A nanobody against a MerR family transcriptional regulator

The starting design was a nanobody that sat against a mostly helical surface of a MerR family transcriptional regulator from Actinomycetes.

Target sequence: MPSATLNSDIDVRVKGEGGRVRIGEVARLSGLSVRQVRYYTDTGLLAADRLPNGYRDYAAGSAGRARRIHALFAVGLRLSDVRRLTPCIARDSTAMCPSARRALERQVEDLQRRIDRLKEAQEVILDRLEAR

Starting nanobody: QVQLVESGGGLVQSGDSLRLSCTASGRTSEIYEIGWYRQAPGKRRELVADITNTGITYYADSVKGRFTISRDNTKDTVYLQMNSLKPEDTAVYYCNAMLQGGVIQYWGKGTQVTVSS

The two are predicted to dock like this:
Amino acid sequence: MPSATLNSDIDVRVKGEGGRVRIGEVARLSGLSVRQVRYYTDTGLLAADRLPNGYRDYAAGSAGRARRIHALFAVGLRLSDVRRLTPCIARDSTAMCPSARRALERQVEDLQRRIDRLKEAQEVILDRLEAR
Amino acid sequence: QVQLVESGGGLVQSGDSLRLSCTASGRTSEIYEIGWYRQAPGKRRELVADITNTGITYYADSVKGRFTISRDNTKDTVYLQMNSLKPEDTAVYYCNAMLQGGVIQYWGKGTQVTVSS
Repeated sequence: MPSATLNSDIDVRVKGEGGRVRIGEVARLSGLSVRQVRYYTDTGLLAADRLPNGYRDYAAGSAGRARRIHALFAVGLRLSDVRRLTPCIARDSTAMCPSARRALERQVEDLQRRIDRLKEAQEVILDRLEAR
Repeated sequence: QVQLVESGGGLVQSGDSLRLSCTASGRTSEIYEIGWYRQAPGKRRELVADITNTGITYYADSVKGRFTISRDNTKDTVYLQMNSLKPEDTAVYYCNAMLQGGVIQYWGKGTQVTVSS
């Protein structure tokens, strides 16, 4: 009874059980802290099943999703922005979806405006220091 | 910007209790979670307990049943009640605040807890 019996039972998602991991392993594989992974879970960005003993059980690929979520926050997107990208984040693909690309492009523009304002402020101060 | 000030550390005997306080000030509305870490000499800093802005708590296995984290919403203050202290609980205890998004964190300067046998 080699792979054939497992193929159909595995299809019935015996079924997701082979890829399930605990929060500590998600954190280890993603390079994030348990606190960060728990935050993503509690805010609904990262899916998990709650086991009868109260622990969380994560699908295979959850570490990759957690890293993608973290990267969006690290560049300054807000929780509301990241929530809108959840379907895009859930994919196990390296390709950037169009909605994520648009959100990042807007963030770049906003960051550039802030840089320009900070540079203007810096120049004003430097001019005053030189005039003395 | 968030400032964290710890208090309540000291020297106690094995079996004693201590209560640590961490008061947050500044722009505290974005804080998602406040927690306590500790670092013993020669060891890495480790998470002891934390509490979310909705009151959900976490404890390291080494302190479950002995330590209790709680918060006073009116003062932006989080407490760590430490009962049945053991010499292995000796460490500098640091308060940490993690903001929404899970990226930005702030640290207190720490308070020493020493448990003699």

Every structure and binding outcome described here was computed, not measured. Residues are numbered sequentially along each chain, without an antibody numbering scheme.

The target's Arg35 lay among the nanobody's Glu33, Tyr37, Leu47, Asp50, Asn96 and Met98, with Glu33 and Asp50 forming salt bridges to both it and target Arg38. Binder Tyr58 rested against Arg38, while binder Tyr32 met target Tyr39 and Asp42. In CDR3, Gln100, Gly101 and Gly102 supplied hydrogen bonds to target Tyr39 or Gln36, and Val103 covered target Phe73 and Ala74. This design was the first baseline.

1. Q105F was predicted to improve binding. In CDR3, Gln105 had only grazed target Arg35, whereas phenylalanine lay against target Gln36, probably offering it a broader surface. Backbone hydrogen bonds also appeared from binder Glu33 to target Arg35 and from binder Gly101 to target Tyr40. The change was kept.

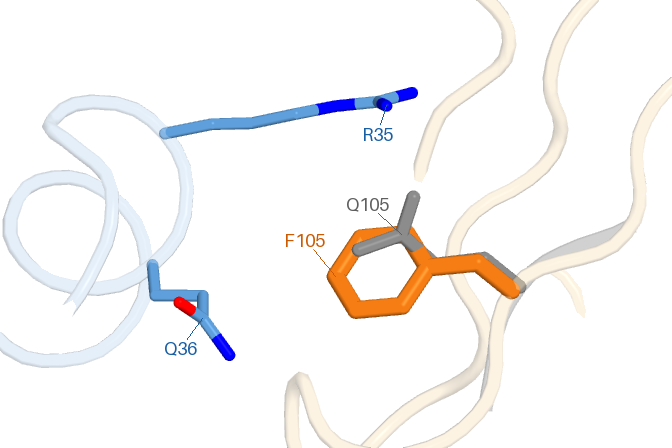
Q105F beside target Arg35 and Gln36, with the old side chain gray, the new one orange and target residues blue. Throughout, dashed lines are the polar contacts of just the one model drawn; some don't hold up in repeat predictions, and the text doesn't count them.

2. E33N+Y58H ranked better than the baseline. In CDR1, Asn33 gave up glutamate's salt bridges but hydrogen-bonded to target Arg35. In CDR2, His58 stayed against target Arg38 and added a hydrogen bond to it, while binder Gln100 lost its bond to target Tyr39. Neither change could be credited alone, and both entered the baseline.

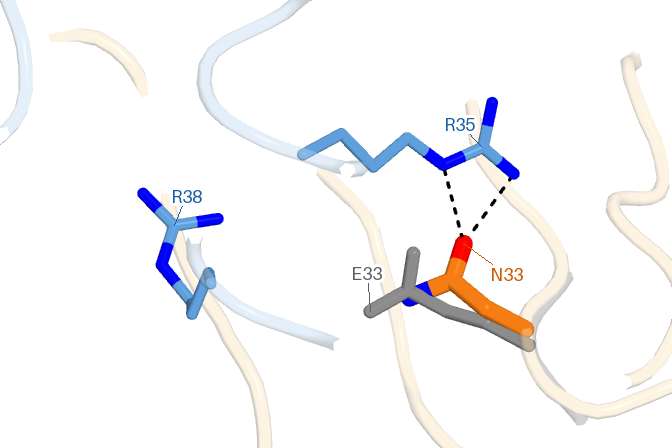
E33N beside target Arg35 and Arg38.

3. G35W+D50W was predicted to bind far worse. Binder Gly35 in CDR1 had skirted target Arg35, and Asp50 in CDR2 had paired with target Arg38. The new design could not be placed reliably on the target. The bulky rings may have crowded the arginines, besides removing a complementary charge.

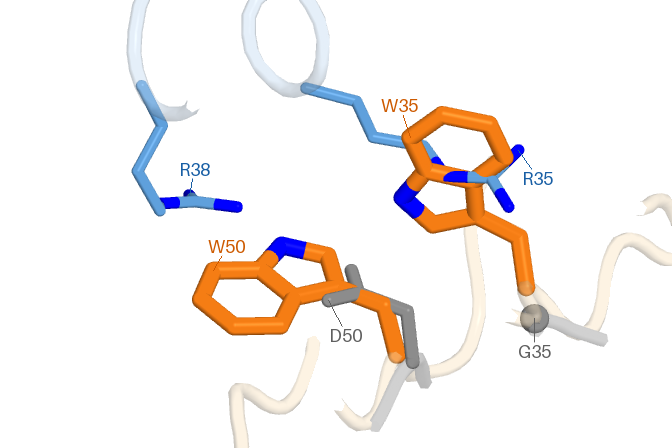
G35W+D50W laid onto the earlier pose, with target Arg35 and Arg38.

4. With N33Y+V103L, the modelled interaction got much weaker. Tyr33 traded asparagine's hydrogen bonds to target Arg35 for contact with target Arg35, Arg38 and Tyr39 and a bond to Asp42. Leu103 covered target Phe73 and Ala74 as valine had. Binder His58, Asn96 and Gly101 all lost hydrogen bonding, suggesting that added bulk at either site disturbed the polar network.

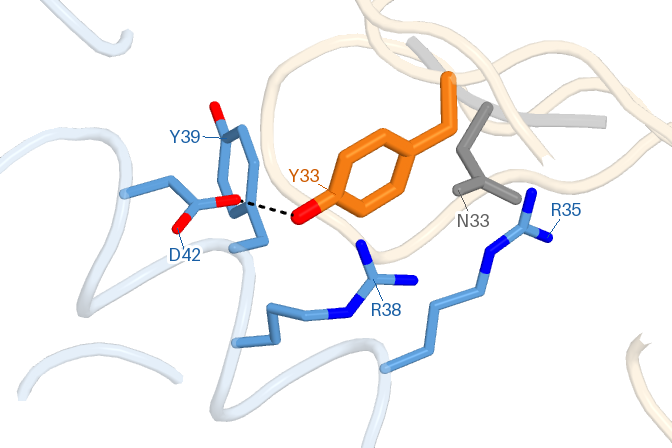
N33Y among target Arg35, Arg38, Tyr39 and Asp42.

5. N33D+Q100P was predicted to bind more tightly. Asp33 kept the backbone hydrogen bond to target Arg35 and formed a salt bridge with it. Pro100 settled against target Tyr39, where glutamine had only brushed that residue and Leu79. Binder Asp50 also gained contact with target Arg35, and binder Met98 with target Gln36. Charge pairing, proline's rigid ring or both may have helped, and the pair was carried forward.

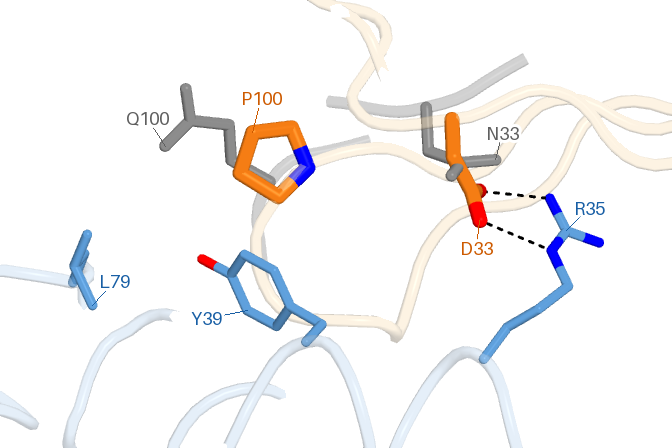
N33D+Q100P with target Arg35, Tyr39 and Leu79.

6. N96I was predicted to impair binding severely. At this CDR3 position, isoleucine retained the backbone hydrogen bond to target Arg35 but could not replace the one from asparagine's side chain. Binder Tyr37 lost its bond to the same arginine, and Leu47 its contact, suggesting that the amide had helped position it.

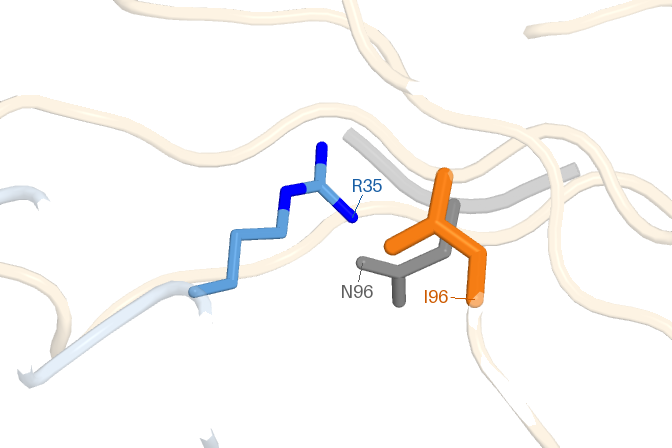
N96I beside target Arg35.

7. D33S ranked worse. Serine still hydrogen-bonded to target Arg35, but the salt bridge disappeared, as did contacts made by binder Asp50, Met98 and Pro100. This lone change suggested that, among short polar side chains, a charged one suited position 33 better.

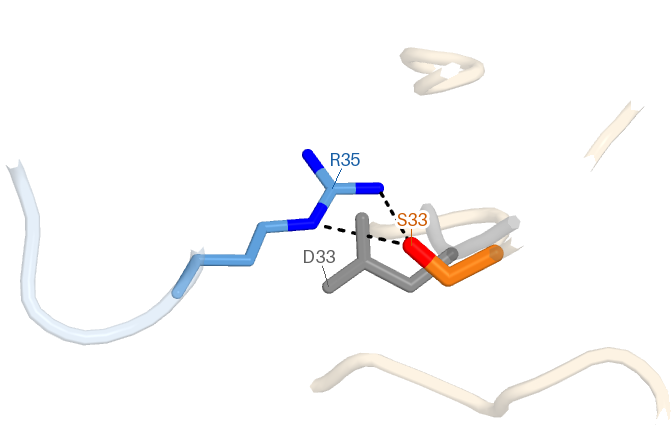
D33S beside target Arg35.

8. G102T was predicted to bind much more weakly. Threonine preserved the backbone bond to target Gln36, touched target Gln36, Tyr39 and Tyr40, and hydrogen-bonded to Tyr40. However, binder Gly101 lost its own bond to Tyr40, and Met98 its contact with Gln36. The new contacts may have cost a loop shape that glycine allowed.

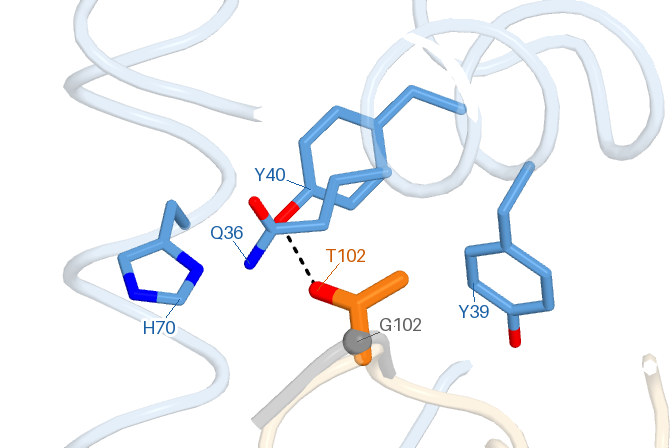
G102T among target Gln36, Tyr39, Tyr40 and His70.

9. D50L weakened the modelled interaction. Leucine remained against target Arg35 but could not form aspartate's salt bridge to target Arg38. The nanobody shifted, bringing its Phe105 against Arg35 while its Leu47, Asn96 and Met98 lost contacts. The carboxylate had probably helped fix the orientation.

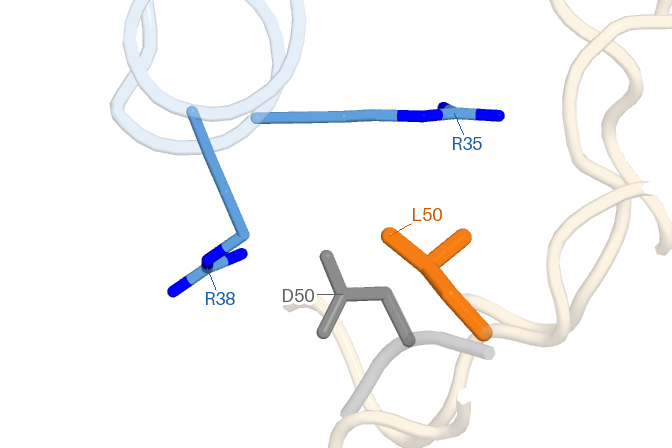
D50L beside target Arg35 and Arg38.

10. G102R ranked far below the baseline. Glycine had approached target Gln36 closely enough for a backbone hydrogen bond, but with arginine no dependable complex emerged. As with threonine, the loop may have been unable to accommodate a side chain.

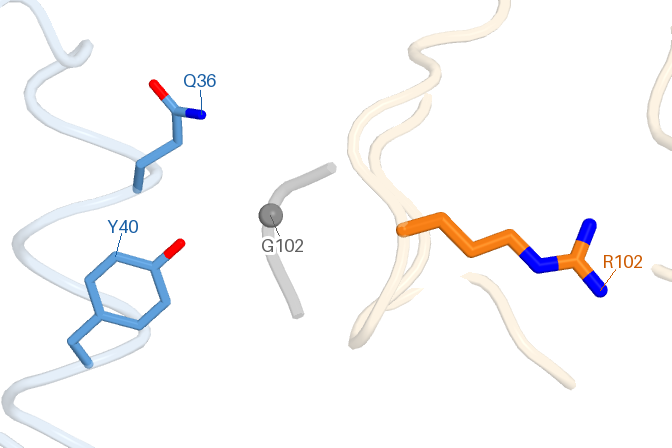
G102R laid onto the earlier pose, with target Gln36 and Tyr40.

11. D33Y+G101I was predicted to impair binding greatly. Asp33 had paired with target Arg35, and the Gly101 backbone had bonded to target Tyr39 and Tyr40. The new design's placement was uncertain, so lost charge and a crowded loop both remained possible causes.

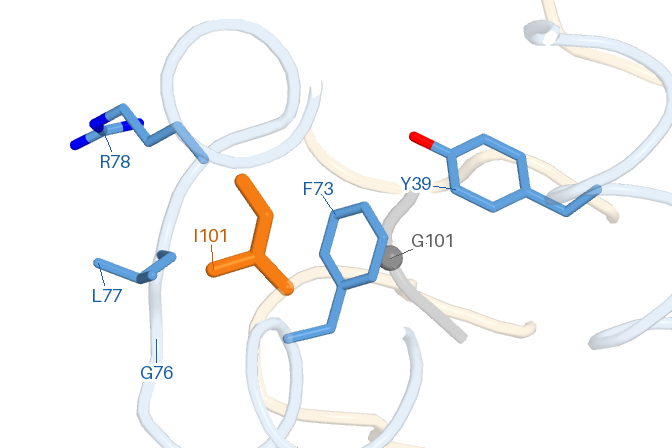
G101I with target Tyr39, Phe73, Gly76, Leu77 and Arg78.

12. D33R+V103I was predicted to bind far worse. No trustworthy arrangement was found. Replacing the acidic partner of target Arg35 with another positive charge plausibly caused repulsion, although enlarging Val103 beside target Phe73 and Ala74 could also have contributed.

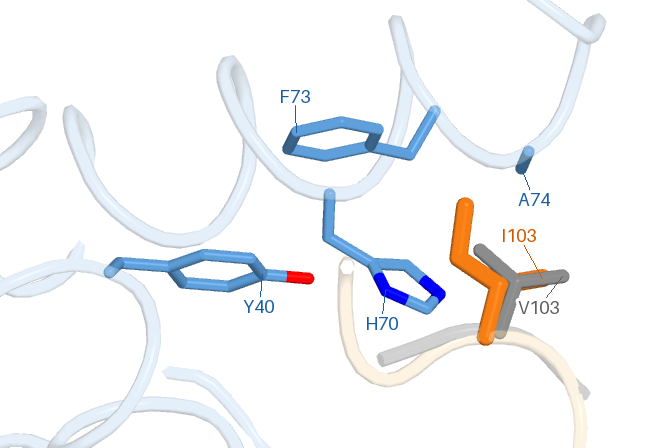
V103I laid onto the earlier pose, with target Tyr40, His70, Phe73 and Ala74.

13. G35N+G101D ranked much worse. Binder Gly35 had bordered target Arg35, and Gly101 had held target Tyr39 and Tyr40 through its backbone. Either site may have lacked room for a side chain, but the resulting complex was too uncertain to tell.

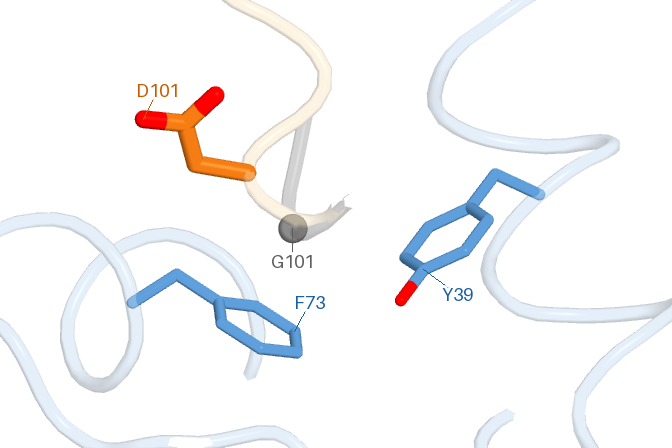
G101D beside target Tyr39 and Phe73.

14. M98L was predicted to bind more weakly. In CDR3, methionine had stretched across target Arg35, Gln36 and Tyr39, whereas leucine reached only Arg35. A hydrogen bond gained between binder Tyr32 and target Asp42 did not compensate. The longer, unbranched chain apparently followed the helix better.

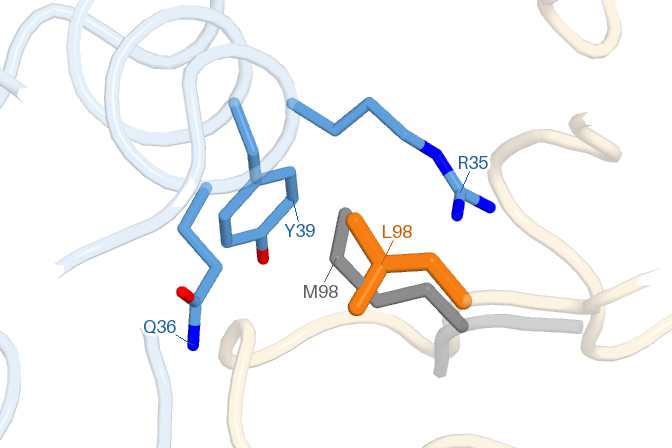
M98L with target Arg35, Gln36 and Tyr39.

15. G102V made the modelled interaction far weaker. Where glycine had bonded to target Gln36, valine gave no credible docking. Polar, charged and hydrophobic replacements had now all fared poorly, pointing to a need for glycine's small size or backbone freedom.

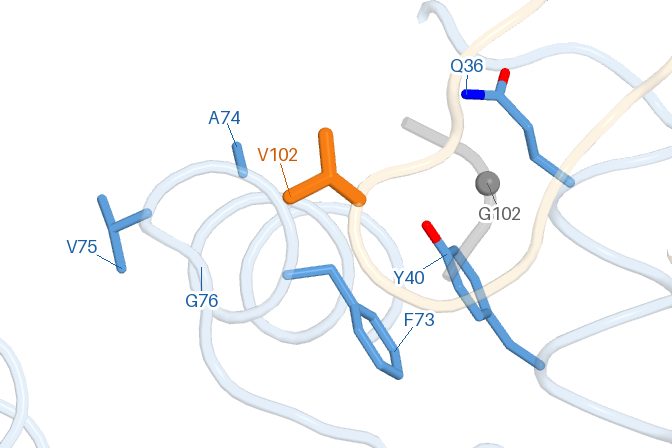
G102V laid onto the earlier pose, with target Gln36, Tyr40, Phe73, Ala74, Val75 and Gly76.

16. H58Q was predicted to impair binding. Histidine had leaned on target Arg38 and hydrogen-bonded to it, while glutamine only skimmed target Val34, Arg35 and Arg38. New links from binder Tyr32 to target Asp42 and from binder Asp33 to Arg38 did not make up the difference. A ring seemed the better partner for the arginine's flat face.

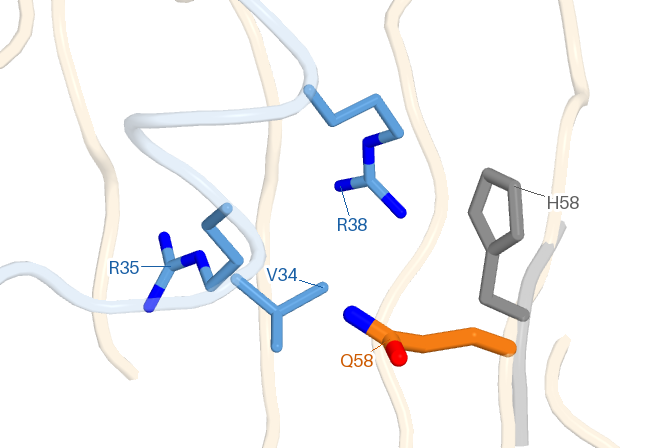
H58Q with target Val34, Arg35 and Arg38.

17. I34S+G35F ranked far worse. Both CDR1 residues had made only marginal contact with target Arg35, and the altered nanobody could not be positioned with confidence. Phenylalanine may have filled space the arginine needed, or losing isoleucine may have loosened the nanobody's core.

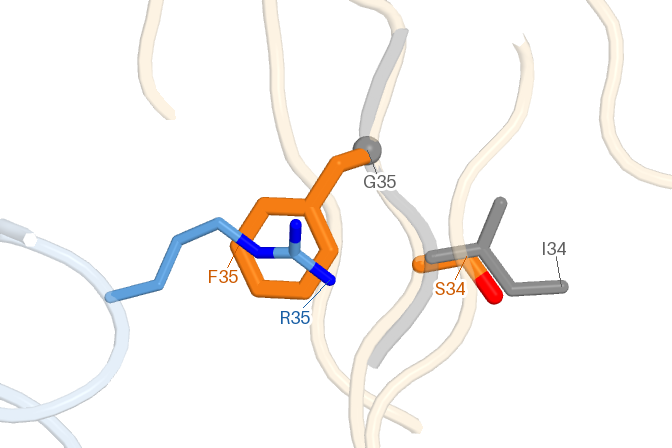
I34S+G35F laid onto the earlier pose, with target Arg35.

18. Y32N+D33T was predicted to bind much worse. Asn32 still touched target Tyr39, but Thr33 met target Arg35 without aspartate's salt bridge or backbone bond. Binder Asp50 exchanged close packing against that arginine for a salt bridge, and binder Leu47 and Met98 lost contacts. A looser hold on Arg35 was a plausible cause, though the changes were not separated.

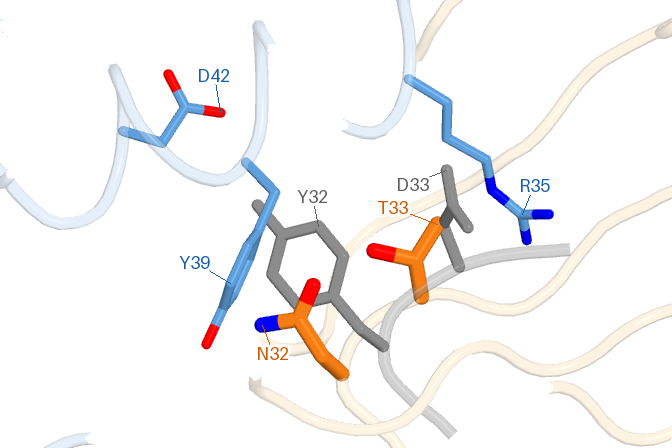
Y32N+D33T with target Arg35, Tyr39 and Asp42.

Design 5 was the best overall, differing from the start by E33D+Y58H+Q100P+Q105F. It ranked far better than the starting nanobody, and its interface was predicted with confidence.

Final nanobody: QVQLVESGGGLVQSGDSLRLSCTASGRTSEIYDIGWYRQAPGKRRELVADITNTGITHYADSVKGRFTISRDNTKDTVYLQMNSLKPEDTAVYYCNAMLPGGVIFYWGKGTQVTVSS

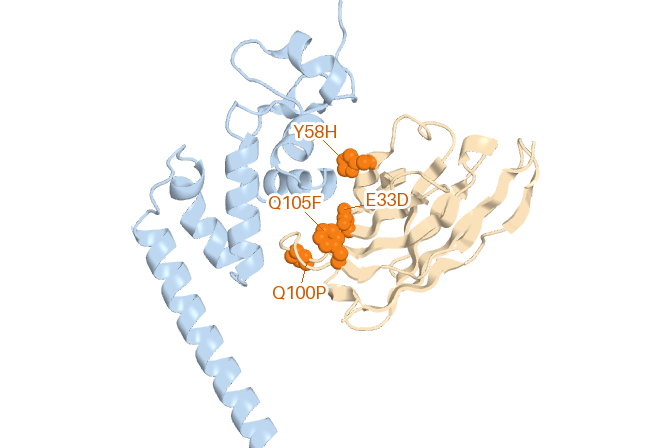
The final complex, with the target pale blue, the binder pale orange and side chains that differ from the start as orange spheres.

The predictions favored a binder built around target Arg35 and Arg38. Short acidic side chains at binder positions 33 and 50 supplied countercharge, Asn96 and framework Tyr37 hydrogen-bonded to Arg35, framework Leu47 flanked it, and His58 offered Arg38 a polar ring. Along target Gln36, Tyr39 and Tyr40, they favored a CDR3 with flexible Met98, aromatic Phe105 and glycines at 101 and 102 bonding through the backbone. Binder Tyr32 and Pro100 against target Tyr39, and Val103 against target Phe73 and Ala74, completed the surface, although these, like Gly101, were never changed alone.

The predictions disfavored replacing Gly102, putting hydrophobic residues at binder positions 50 or 96, shortening Met98 or removing the ring at 58. Paired changes also argued, less directly, against bulk or positive charge at 33 and against side chains at binder positions 35 and 101. Extra contacts brought no predicted benefit when they displaced the hydrogen bonds that seated the arginines and the CDR3 loop.